The antibody fragment studied here covers a broad face of the rRNA maturation RNase YbeY from the Patescibacteria group. This surface is mostly helical, with a partly hydrophobic patch, a cluster of histidines, an acidic stretch and a loop of mixed charge. All structures and outcomes below are computed, and none has been tested by experiment.

Target sequence: MAQINIPIFVESRYKVNRKKIKNAVEEVLVSQGVNSPSEVSIAIVGDRKMRSLSKKYKGEDKTRNVLSFSQTEGESIDNPEQILRLGDIVISYPVVIKEAARDEVLVDDKVNELVQHGLFHLLGVHHE

Starting antibody: VH: EVQLVESGGGLIQPGGSLRLSCVVSGFTIRFFRMSWIRQAPGKGLEWVSVITYVGKTRYADSVKGRFTISRDSSQNTLYLQMNSLRAEDTAVYYCAREQPDEAAWGQGTLVTVSS VL: DIQMTQSPSPLSASVGDRVTITCQASQDVSDYLNWYQQKPGKAPKLLIHDATDLQAGVPSRFSGSGSGTDFTFTISSLQPEDIATYYCQQTYSKNYTFGGGTKVEIK

Backbone model:
């Protein structure tokens, strides 16, 4: 399995399972045949931060469950030191809590669902 | 390209059973909330059943105990087992991926329950 | 389950008219509301999600507004290709339920 770098930022009060998040990212990358060393960053934030990002980048003054920010597609050179930078996934923890209750699932399961959803969005951009 | 193709519909007598299939392509069914939604002739849309991301299943009261939703990730296929069919189950049955920003529906398969 | 009530049904209008369809939820659904278009013999097509957000490729004459229990779908200038039945759907509760539909016809 190719090396995968997954920096995870969490606002200090929120509790997530970092190992489960890493496993969720790896599951998608394996399922999509991603063999290059890769990086995807994940941020777990509150509604204020999410609203700010949604306003700045989407022009909408509202909170959302997940935002994905595509990075420059990685270089096509097959060099072990080259890392395919997929981009950033930002998840609103308060929205996760609401949707987990709605779906009657664990908070960690909903986080992983949104991580994987965001990652499929990033990979769709890179497939073109 | 995302595609959902339903099959298994047909004419059946009341009390009979049918199994609907929905073969998907362009995405991996394991990762998404998947639903069956039906539409009786000349009527509106009615959700029937859902299987969630984690595999939890739910049913409309009108079909609970008679219908079973399932998925087979190795075949990328969603199923609806329909038992004890009634005339009011007559409808076009749609398979759908229910992601609000990426909803995708099949073309539907007709189930007719008649003597 | 949350009941969704649409009005009017049916609706007749002329090409170029502004068309307004309302949807009322039996309880607060925040902005978790979708609008679908269904043309005869076709599967429903998602036009608007989360009350106001247009799907990519949907013409700007379509819009949605509202939150809580009262929602509005608007076609600013009706075109012949907009003849269809329109459905609202709440996604707030665990079971996503639809409104009864509004058939839009050219008079």
């Amino acid at each position: 399995m190719a090396q995968i770098n997954i920096p995870i930022f969490v606002e200090s009060r929120y509790k997530v399972n970092r190992k489960k998040i890493k496993n969720a990212v790896e599951e998608v990358l394996v399922s999509q045949g991603v063999n290059s060393p890769s990086e995807v960053s994940i941020a777990i934030v509150g509604d204020r931060k999410m609203r700010s990002l949604s306003k700045k980048y989407k022009g909408e003054d509202k909170t959302r469950n997940v935002l994905s920010f595509s990075q420059t597609e990685g270089e096509s050179i097959d060099n072990p030191e080259q890392i395919l930078r997929l981009g950033d996934i930002v998840i609103s923890y308060p929205v996760v809590i609401k949707e987990a209750a709605r779906d009657e699932v664990l908070v960690d399961d909903k986080v992983n669902e949104l991580v994987q959803h965001g990652l499929f969005h990033l990979l769709g951009v890179h497939h073109e | 390209e995302v595609q959902l193709v339903e099959s298994g519909g047909g004419l059946i007598q009341p009390g009979g059973s049918l199994r609907l299939s929905c073969v998907v392509s362009g995405f991996t069914i394991r990762f998404f909330r998947m639903s069956w939604i039906r539409q009786a002739p000349g009527k509106g849309l009615e959700w029937v059943s859902v299987i969630t991301y984690v595999g939890k299943t739910r049913y409309a009261d009108s079909v609970k105990g008679r219908f079973t939703i399932s998925r087979d990730s190795s075949q990328n296929t969603l199923y609806l087992q329909m038992n004890s069919l009634r005339a009011e189950d007559t409808a076009v049955y749609y398979c759908a991926r229910e992601q609000p920003d990426e909803a995708a529906w099949g073309q539907g398969t007709l189930v007719t329950v008649s003597s | 389950d949350i009941q969704m009530t649409q009005s009017p049904s049916p609706l007749s209008a002329s090409v170029g008219d502004r068309v307004t369809i309302t949807c009322q939820a039996s309880q607060d659904v925040s902005d978790y509301l979708n609008w679908y278009q269904q043309k005869p013999g076709k599967a429903p097509k998602l036009l608007i999600h989360d009350a106001t957000d247009l799907q990519a490729g949907v013409p700007s004459r379509f819009s949605g507004s509202g939150s809580g229990t009262d929602f509005t779908f608007t076609i600013s200038s009706l075109q012949p290709e907009d003849i269809a039945t329109y459905y609202c759907q709440q996604t707030y509760s665990k079971n996503y339920t639809f409104g009864g539909g509004t058939k839009v016809e050219i008079k």

The prefixes H: and L: mark the antibody's heavy and light chains, and residues without a prefix belong to the target. Numbering is sequential along each chain and follows no antibody scheme.

In the starting model, H:Phe31 lies across Glu27, Val28, Ser31, Gln116 and Phe120, while CDR-H3 meets His117 and His121. H:Arg33, H:Lys56 and L:Lys94 pair with the acidic Asp103 and Glu104, and the light chain also reaches Glu99, Arg102 and the loop around Lys62. Each trial modifies the current lead, the best design so far, and is compared with it.

## Trial 1: H:Gln99Tyr

The substitution H:Gln99Tyr, in CDR-H3, is predicted to improve binding. The glutamine both hydrogen-bonds to and rests against His117, a helix residue. Tyrosine gives up the bond but keeps the contact, and its flat ring may suit the histidine's. The gain could also come from elsewhere: H:Glu102 now leans on His117, L:Tyr32 lies against Glu99, and L:Thr52 bonds to Lys62. This variant becomes the current lead.

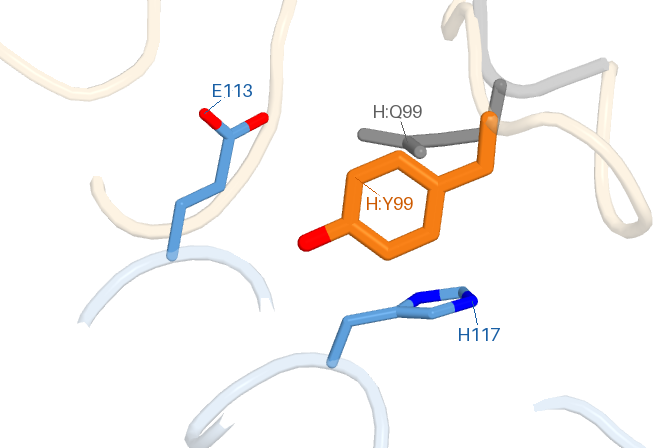
H:Gln99Tyr beside Glu113 and His117, with the old side chain gray, the new one orange and target residues blue. Only one of the repeated predictions is pictured each time, with dashes for its possible hydrogen bonds; the text counts only contacts that most of the models share.

## Trial 2: H:Phe32Leu and H:Thr52Asp

Combining H:Phe32Leu in CDR-H1 with H:Thr52Asp in CDR-H2 is predicted to destabilize the complex severely. In the lead, H:Phe32 touches Phe120 and H:Thr52 grazes Asp103 and Val105. The variant cannot be placed reliably on the target, so its contacts are unknown. Removing an aromatic ring and putting a negative charge near Asp103 are both plausible costs. Neither substitution is kept.

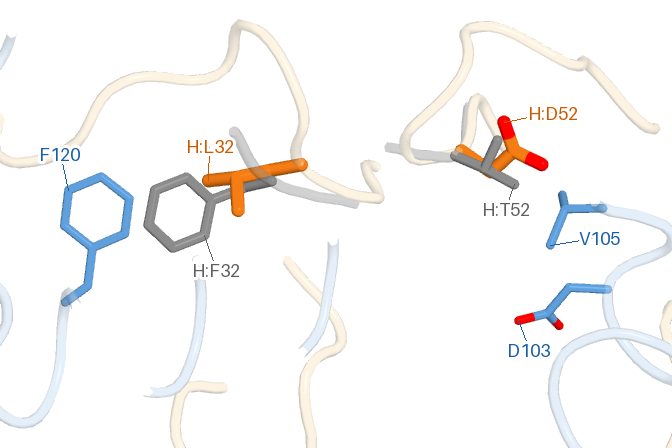
H:Phe32Leu and H:Thr52Asp, shown with Asp103, Val105 and Phe120.

## Trial 3: L:Tyr32Trp and L:Asp53Arg

With L:Tyr32Trp in CDR-L1 and L:Asp53Arg in CDR-L2, the design ranks higher. Tryptophan loses the tyrosine's hydrogen bond to Glu99, but its larger ring covers Arg102 as well as Lys98 and Glu99. Long charged side chains like these offer hydrocarbon stems for a ring to rest on.

L:Asp53 forms salt bridges with Lys62 and Arg64 but sits close to the like-charged Glu60. Arginine reverses that pattern, pairing with Glu60 while approaching the two positive residues. It also lies along all three and hydrogen-bonds to the backbone of Lys62 and Thr63, which may outweigh the repulsion. Across the interface, H:Arg58 gains a salt bridge with Glu104 and H:Tyr99 a hydrogen bond to Glu113, while a few other contacts lapse. The credit cannot be divided, and both substitutions enter the current lead.

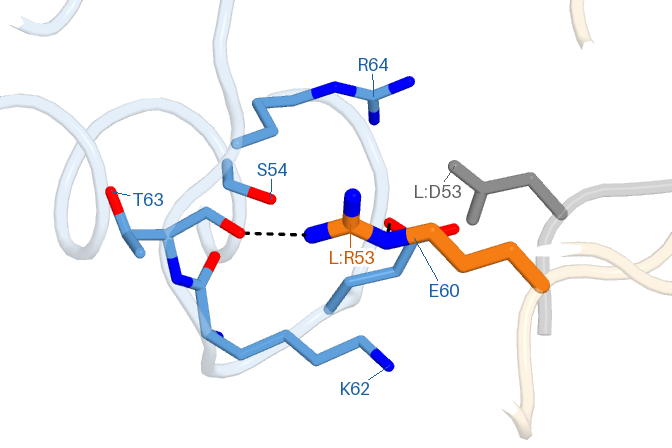
L:Asp53Arg among Ser54, Glu60, Lys62, Thr63 and Arg64.

## Trial 4: H:Val54Leu

H:Val54Leu, in CDR-H2, is expected to hurt. Valine and leucine both sit against Val105 and Asp109, so the extra carbon finds no new partner, and far away L:Arg53 stops lying against Arg64. The compact valine may simply fit better, though the contacts offer no clear explanation. Valine stays.

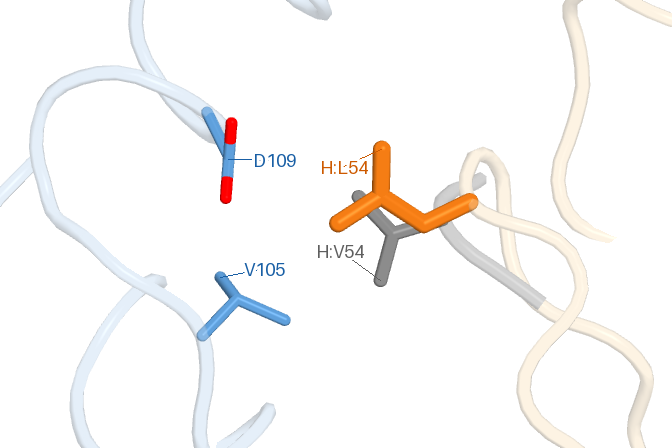
H:Val54Leu next to Val105 and Asp109.

## Trial 5: L:Trp32Tyr and L:Tyr92Glu

Reverting with L:Trp32Tyr while adding L:Tyr92Glu in CDR-L3 is predicted to impair binding. The restored tyrosine bonds to Glu99 again but lies only against Lys98. L:Glu92 replaces a faint contact with Arg102 by a salt bridge with Lys98, and L:Arg53 loses part of its hold on the loop. Exposed polar bonds compete with water, so they may be a poor trade for tryptophan's broad coverage, although the glutamate could carry its own cost. The lead is unchanged.

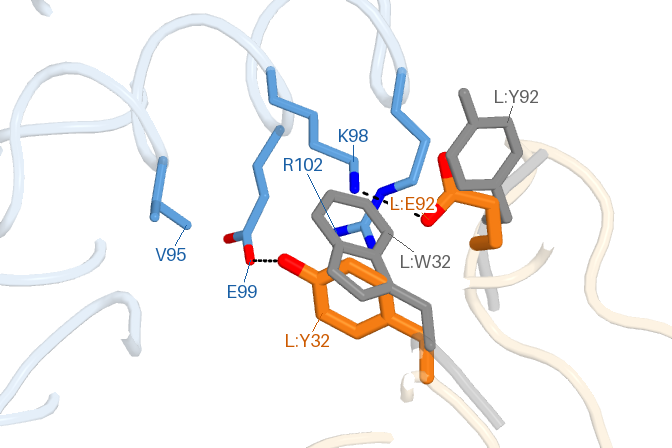
L:Trp32Tyr and L:Tyr92Glu with Val95, Lys98, Glu99 and Arg102.

## Trial 6: H:Glu102Asp

Shortening a CDR-H3 side chain through H:Glu102Asp is predicted to be neutral. Aspartate keeps the hydrogen bonds to His117 and His121 but no longer nestles against them, and H:Arg33 loses its salt bridge with Asp103. The acidic group seems to matter more here than its reach. With no gain, the lead retains glutamate.

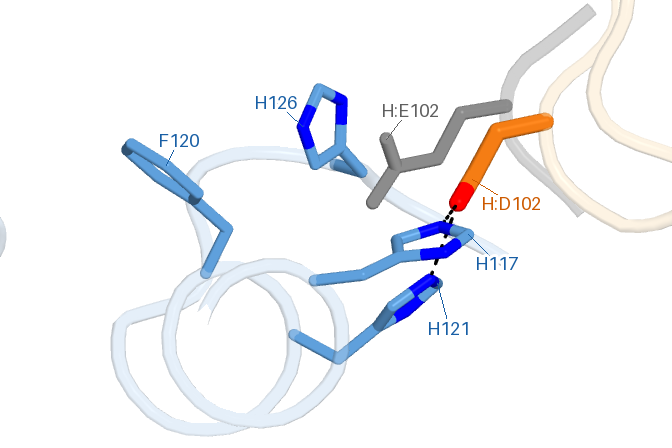
H:Glu102Asp near His117, Phe120, His121 and His126.

## Trial 7: L:Arg53Gln and L:Lys94Asp

The variant carrying L:Arg53Gln and, in CDR-L3, L:Lys94Asp ranks far lower. In the lead, L:Arg53 pairs with Glu60 and L:Lys94 with Glu104. No trustworthy binding geometry emerges for the variant, but neither new residue could make those salt bridges, and aspartate might repel Glu104. Either substitution could be responsible, and both are discarded.

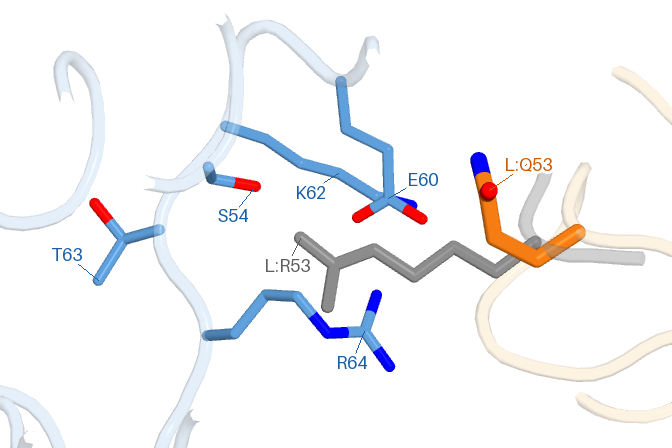
L:Arg53Gln with Ser54, Glu60, Lys62, Thr63 and Arg64.

## Trial 8: H:Glu102His and L:Thr91Trp

H:Glu102His together with L:Thr91Trp in CDR-L3 is predicted to be deleterious. The new histidine touches His117, His121 and His126 but makes neither of the glutamate's hydrogen bonds. Tryptophan preserves the backbone bond from L:91 to Arg102 and adds contact with that residue, while L:Arg53 loses its bond to the Lys62 backbone. Since aspartate keeps the histidine bonds and is tolerated, their loss is a plausible cause, though crowding by tryptophan is also possible. The pair is dropped.

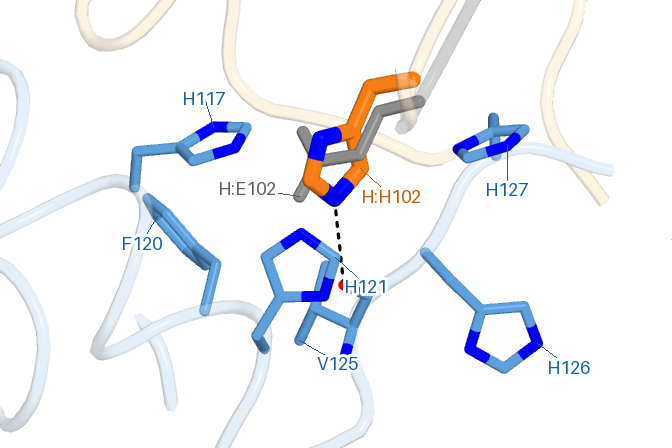
H:Glu102His among His117, Phe120, His121, Val125, His126 and His127.

## Trial 9: H:Phe31Asn and H:Asp101Ser

The pair H:Phe31Asn in CDR-H1 and H:Asp101Ser in CDR-H3 is expected to hurt. Phenylalanine spans Glu27, Val28, Ser31, Gln116 and Phe120, whereas the small, polar asparagine reaches only Phe120. H:Asp101 merely brushes His121, and serine has no lasting contact. The salt bridge from H:Arg58 to Glu104 also disappears. Uncovering the hydrophobic patch is the likeliest cost, though it is not tested alone. The lead stands.

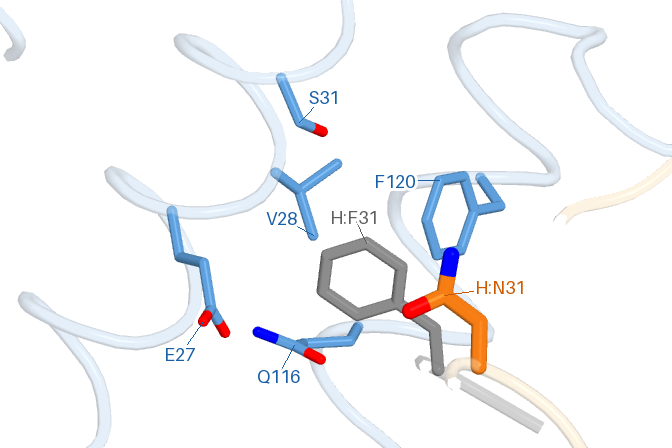
H:Phe31Asn with Glu27, Val28, Ser31, Gln116 and Phe120.

## Trial 10: H:Arg33Leu and L:Asp31Ser

Making H:Arg33Leu in CDR-H1 and L:Asp31Ser in CDR-L1 is predicted to destabilize the complex. Leucine removes a positive charge near Arg102, but sacrifices the salt bridge with Asp103 and only skims Glu113. Serine gives up the salt bridge with Lys62, and the hydrogen bonds from L:Asp50 and L:Thr52 to that lysine go too. CDR-H2 gains contacts with Val105 and Asn112 but loses a bond to the Glu104 backbone. The lost polar interactions probably dominate, and neither substitution is adopted.

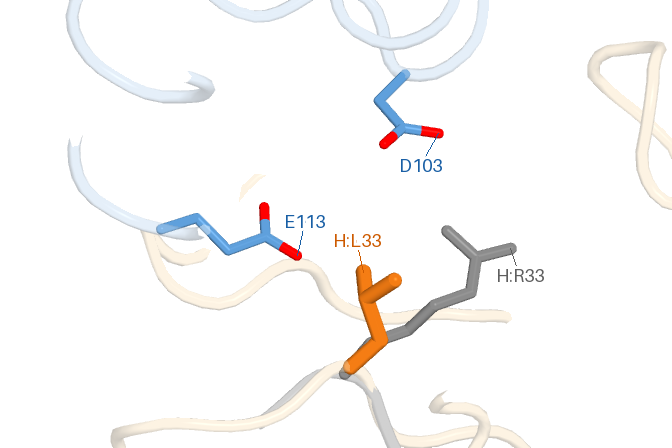
H:Arg33Leu near Asp103 and Glu113.

## Trial 11: H:Phe32Leu

On its own, H:Phe32Leu ranks lower than the current lead. The phenylalanine, which in this lead rests against His117, gives way to a leucine with no persistent target contact. H:Phe31 also slips off Val28, although H:Asp101 gains a bond to His117. The ring may therefore both touch the target and support its neighbour. The milder drop hints that H:Thr52Asp added to the damage in trial 2, though the leads differ. Phenylalanine remains.

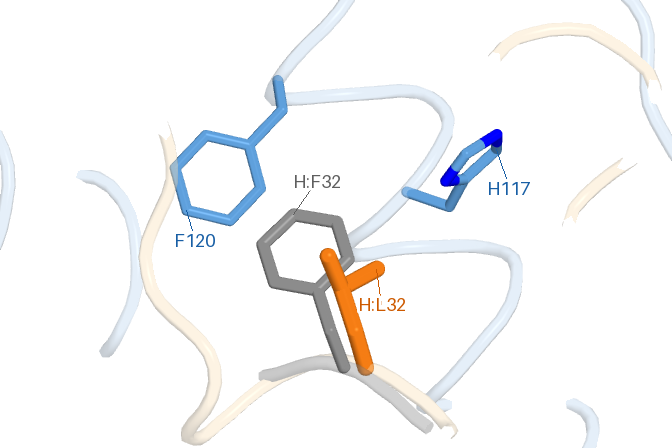
H:Phe32Leu beside His117 and Phe120.

## Trial 12: H:Arg58Val and L:Arg53Tyr

H:Arg58Val in CDR-H2, paired with L:Arg53Tyr, is predicted to impair binding strongly. Valine loses the salt bridge with Glu104 and finds no other partner. Tyrosine still lies against Glu60 and Lys62, but lacks the arginine's salt bridge, backbone bonds and contact with Arg64. H:Tyr99 also releases Glu113. As in trial 7, positive charges facing Glu60 and Glu104 vanish together, which suggests that at least one of these pairings matters greatly. Both arginines are retained.

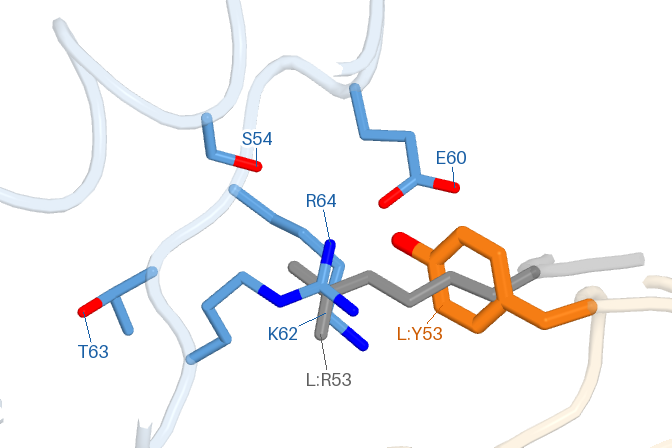
L:Arg53Tyr alongside Ser54, Glu60, Lys62, Thr63 and Arg64.

## Trial 13: H:Tyr99Gln and L:Arg53Asp

Restoring two starting residues with H:Tyr99Gln and L:Arg53Asp is predicted to be deleterious. Glutamine recovers its bond to His117 but abandons Glu113. Aspartate again pairs with Lys62 and Arg64, but sits near Glu60 and makes no bonds to the loop's backbone. H:Arg58 loses its bridge to Glu104 as well. The result agrees with trials 1 and 3 without isolating either position, and the lead carries on unchanged.

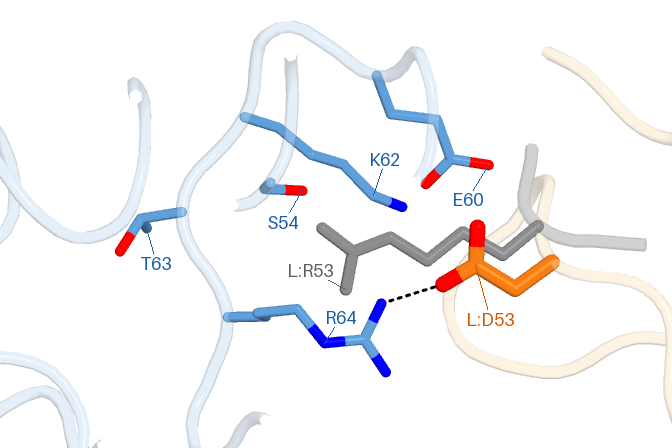
L:Arg53Asp facing Ser54, Glu60, Lys62, Thr63 and Arg64.

## Trial 14: H:Tyr53Arg

H:Tyr53Arg, in CDR-H2, is expected to make little difference. Like tyrosine, arginine lies against Glu113 and hydrogen-bonds to Gln116. It trades close packing with Gln116 for contact with Asn112 and a bond to the Asp109 backbone, but forms no salt bridge despite the nearby acids. Meanwhile H:Arg33 comes close to the like-charged Lys110. Gains and losses appear to cancel, and tyrosine stays.

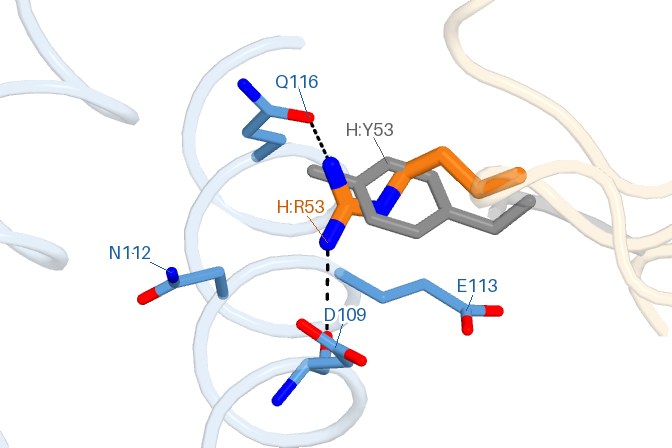
H:Tyr53Arg with Asp109, Asn112, Glu113 and Gln116.

## Trial 15: H:Tyr53Val and H:Tyr99Lys

The double substitution H:Tyr53Val and H:Tyr99Lys ranks about level with the current lead. Valine keeps only the contact with Glu113, and lysine only the one with His117. The hydrogen bonds to Gln116 and Glu113 thus seem dispensable, and a ring is apparently not essential at either position. The contacts do not explain why so much can be lost, and one substitution may offset the other. Both tyrosines are kept.

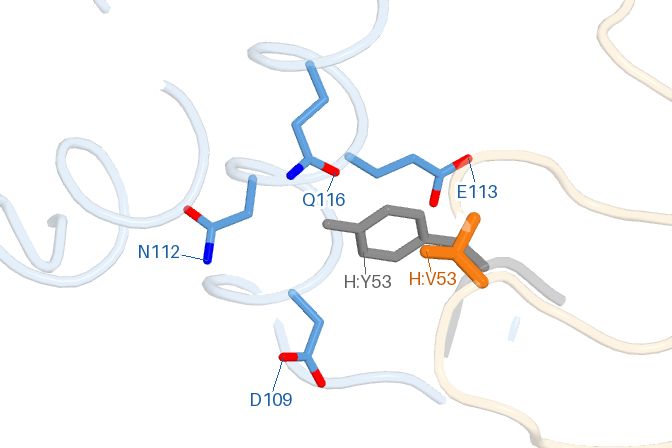
H:Tyr53Val near Asp109, Asn112, Glu113 and Gln116.

## Trial 16: H:Thr28Pro and H:Thr52Asn

H:Thr28Pro in CDR-H1, combined with H:Thr52Asn, is predicted to be beneficial. H:Thr28 only grazes Gln32, whereas proline sets its nonpolar ring against Phe120 and may stiffen the antibody loop. H:Thr52 has no consistent contact in this lead, and asparagine only lightly touches Asp103 and Val105. Its neighbour H:Tyr53, however, gives up its bond to Gln116, settles against Asp103 and Val105, and hydrogen-bonds to Asp103. H:Arg33 loses both its salt bridge with Asp103 and its proximity to Arg102. Either the proline or this rearrangement could supply the gain, and both substitutions join the current lead.

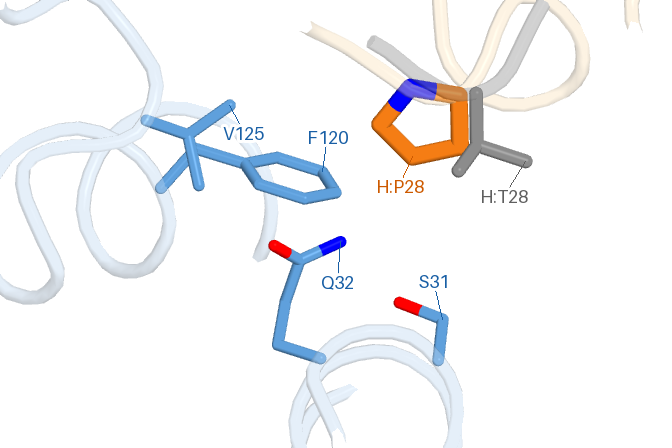
H:Thr28Pro with Ser31, Gln32, Phe120 and Val125.

## Trial 17: H:Asn52Glu

H:Asn52Glu is predicted to destabilize the complex. Where asparagine only brushes Asp103 and Val105, glutamate presses against Asp103 and brings two negative charges together. H:Tyr53 leaves Asp103 and Val105 to bond with Gln116 again, and H:Arg33 regains its earlier salt bridge. Charge repulsion is the likely cause, in keeping with the aspartate tried here in trial 2. Asparagine is retained.

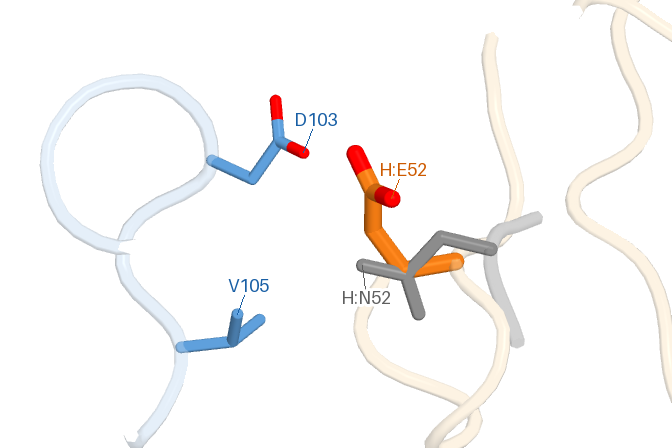
H:Asn52Glu beside Asp103 and Val105.

## The final design and what the target favors

The best design overall comes from trial 16. It carries H:Thr28Pro, H:Thr52Asn, H:Gln99Tyr, L:Tyr32Trp and L:Asp53Arg, ranks far higher than the starting antibody, and has a confidently predicted interface.

Final antibody: VH: EVQLVESGGGLIQPGGSLRLSCVVSGFPIRFFRMSWIRQAPGKGLEWVSVINYVGKTRYADSVKGRFTISRDSSQNTLYLQMNSLRAEDTAVYYCAREYPDEAAWGQGTLVTVSS VL: DIQMTQSPSPLSASVGDRVTITCQASQDVSDWLNWYQQKPGKAPKLLIHDATRLQAGVPSRFSGSGSGTDFTFTISSLQPEDIATYYCQQTYSKNYTFGGGTKVEIK

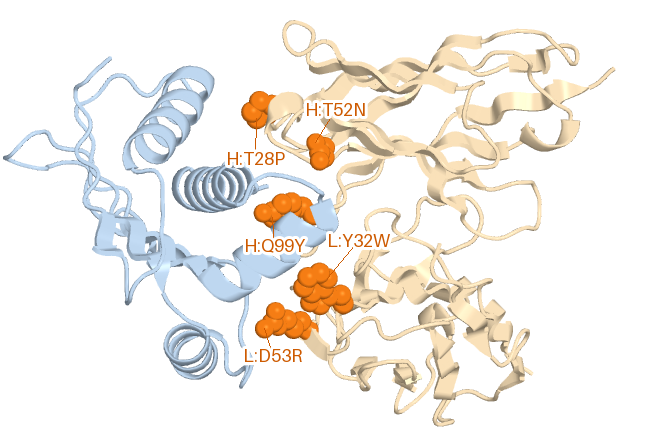
The final complex, with the target pale blue, the antibody pale orange and side chains that differ from the start as orange spheres.

The predictions favor rings over the target's helices: H:Phe31 and H:Phe32, joined by H:Pro28, around Phe120, and L:Trp32 across Lys98, Glu99 and Arg102. Against His117, tyrosine at H:99 is preferred to glutamine, though lysine is tolerated in one combination. H:53 appears permissive, and either acid serves at H:102, although in the final model H:Glu102 has shifted to His126.

They also favor charges matched to the target's loops: arginine at L:53 to pair with Glu60 and hold the nearby backbone, aspartate at L:31 for Lys62, and positive side chains at H:58 and L:94 for Glu104. These preferences rest on paired substitutions, so their individual weights are uncertain.

The clearest things to avoid, by these predictions, are an acid at H:52 beside Asp103, leucine in place of H:Phe32 or H:Val54, and above all the joint loss of positive charges facing Glu60 and Glu104.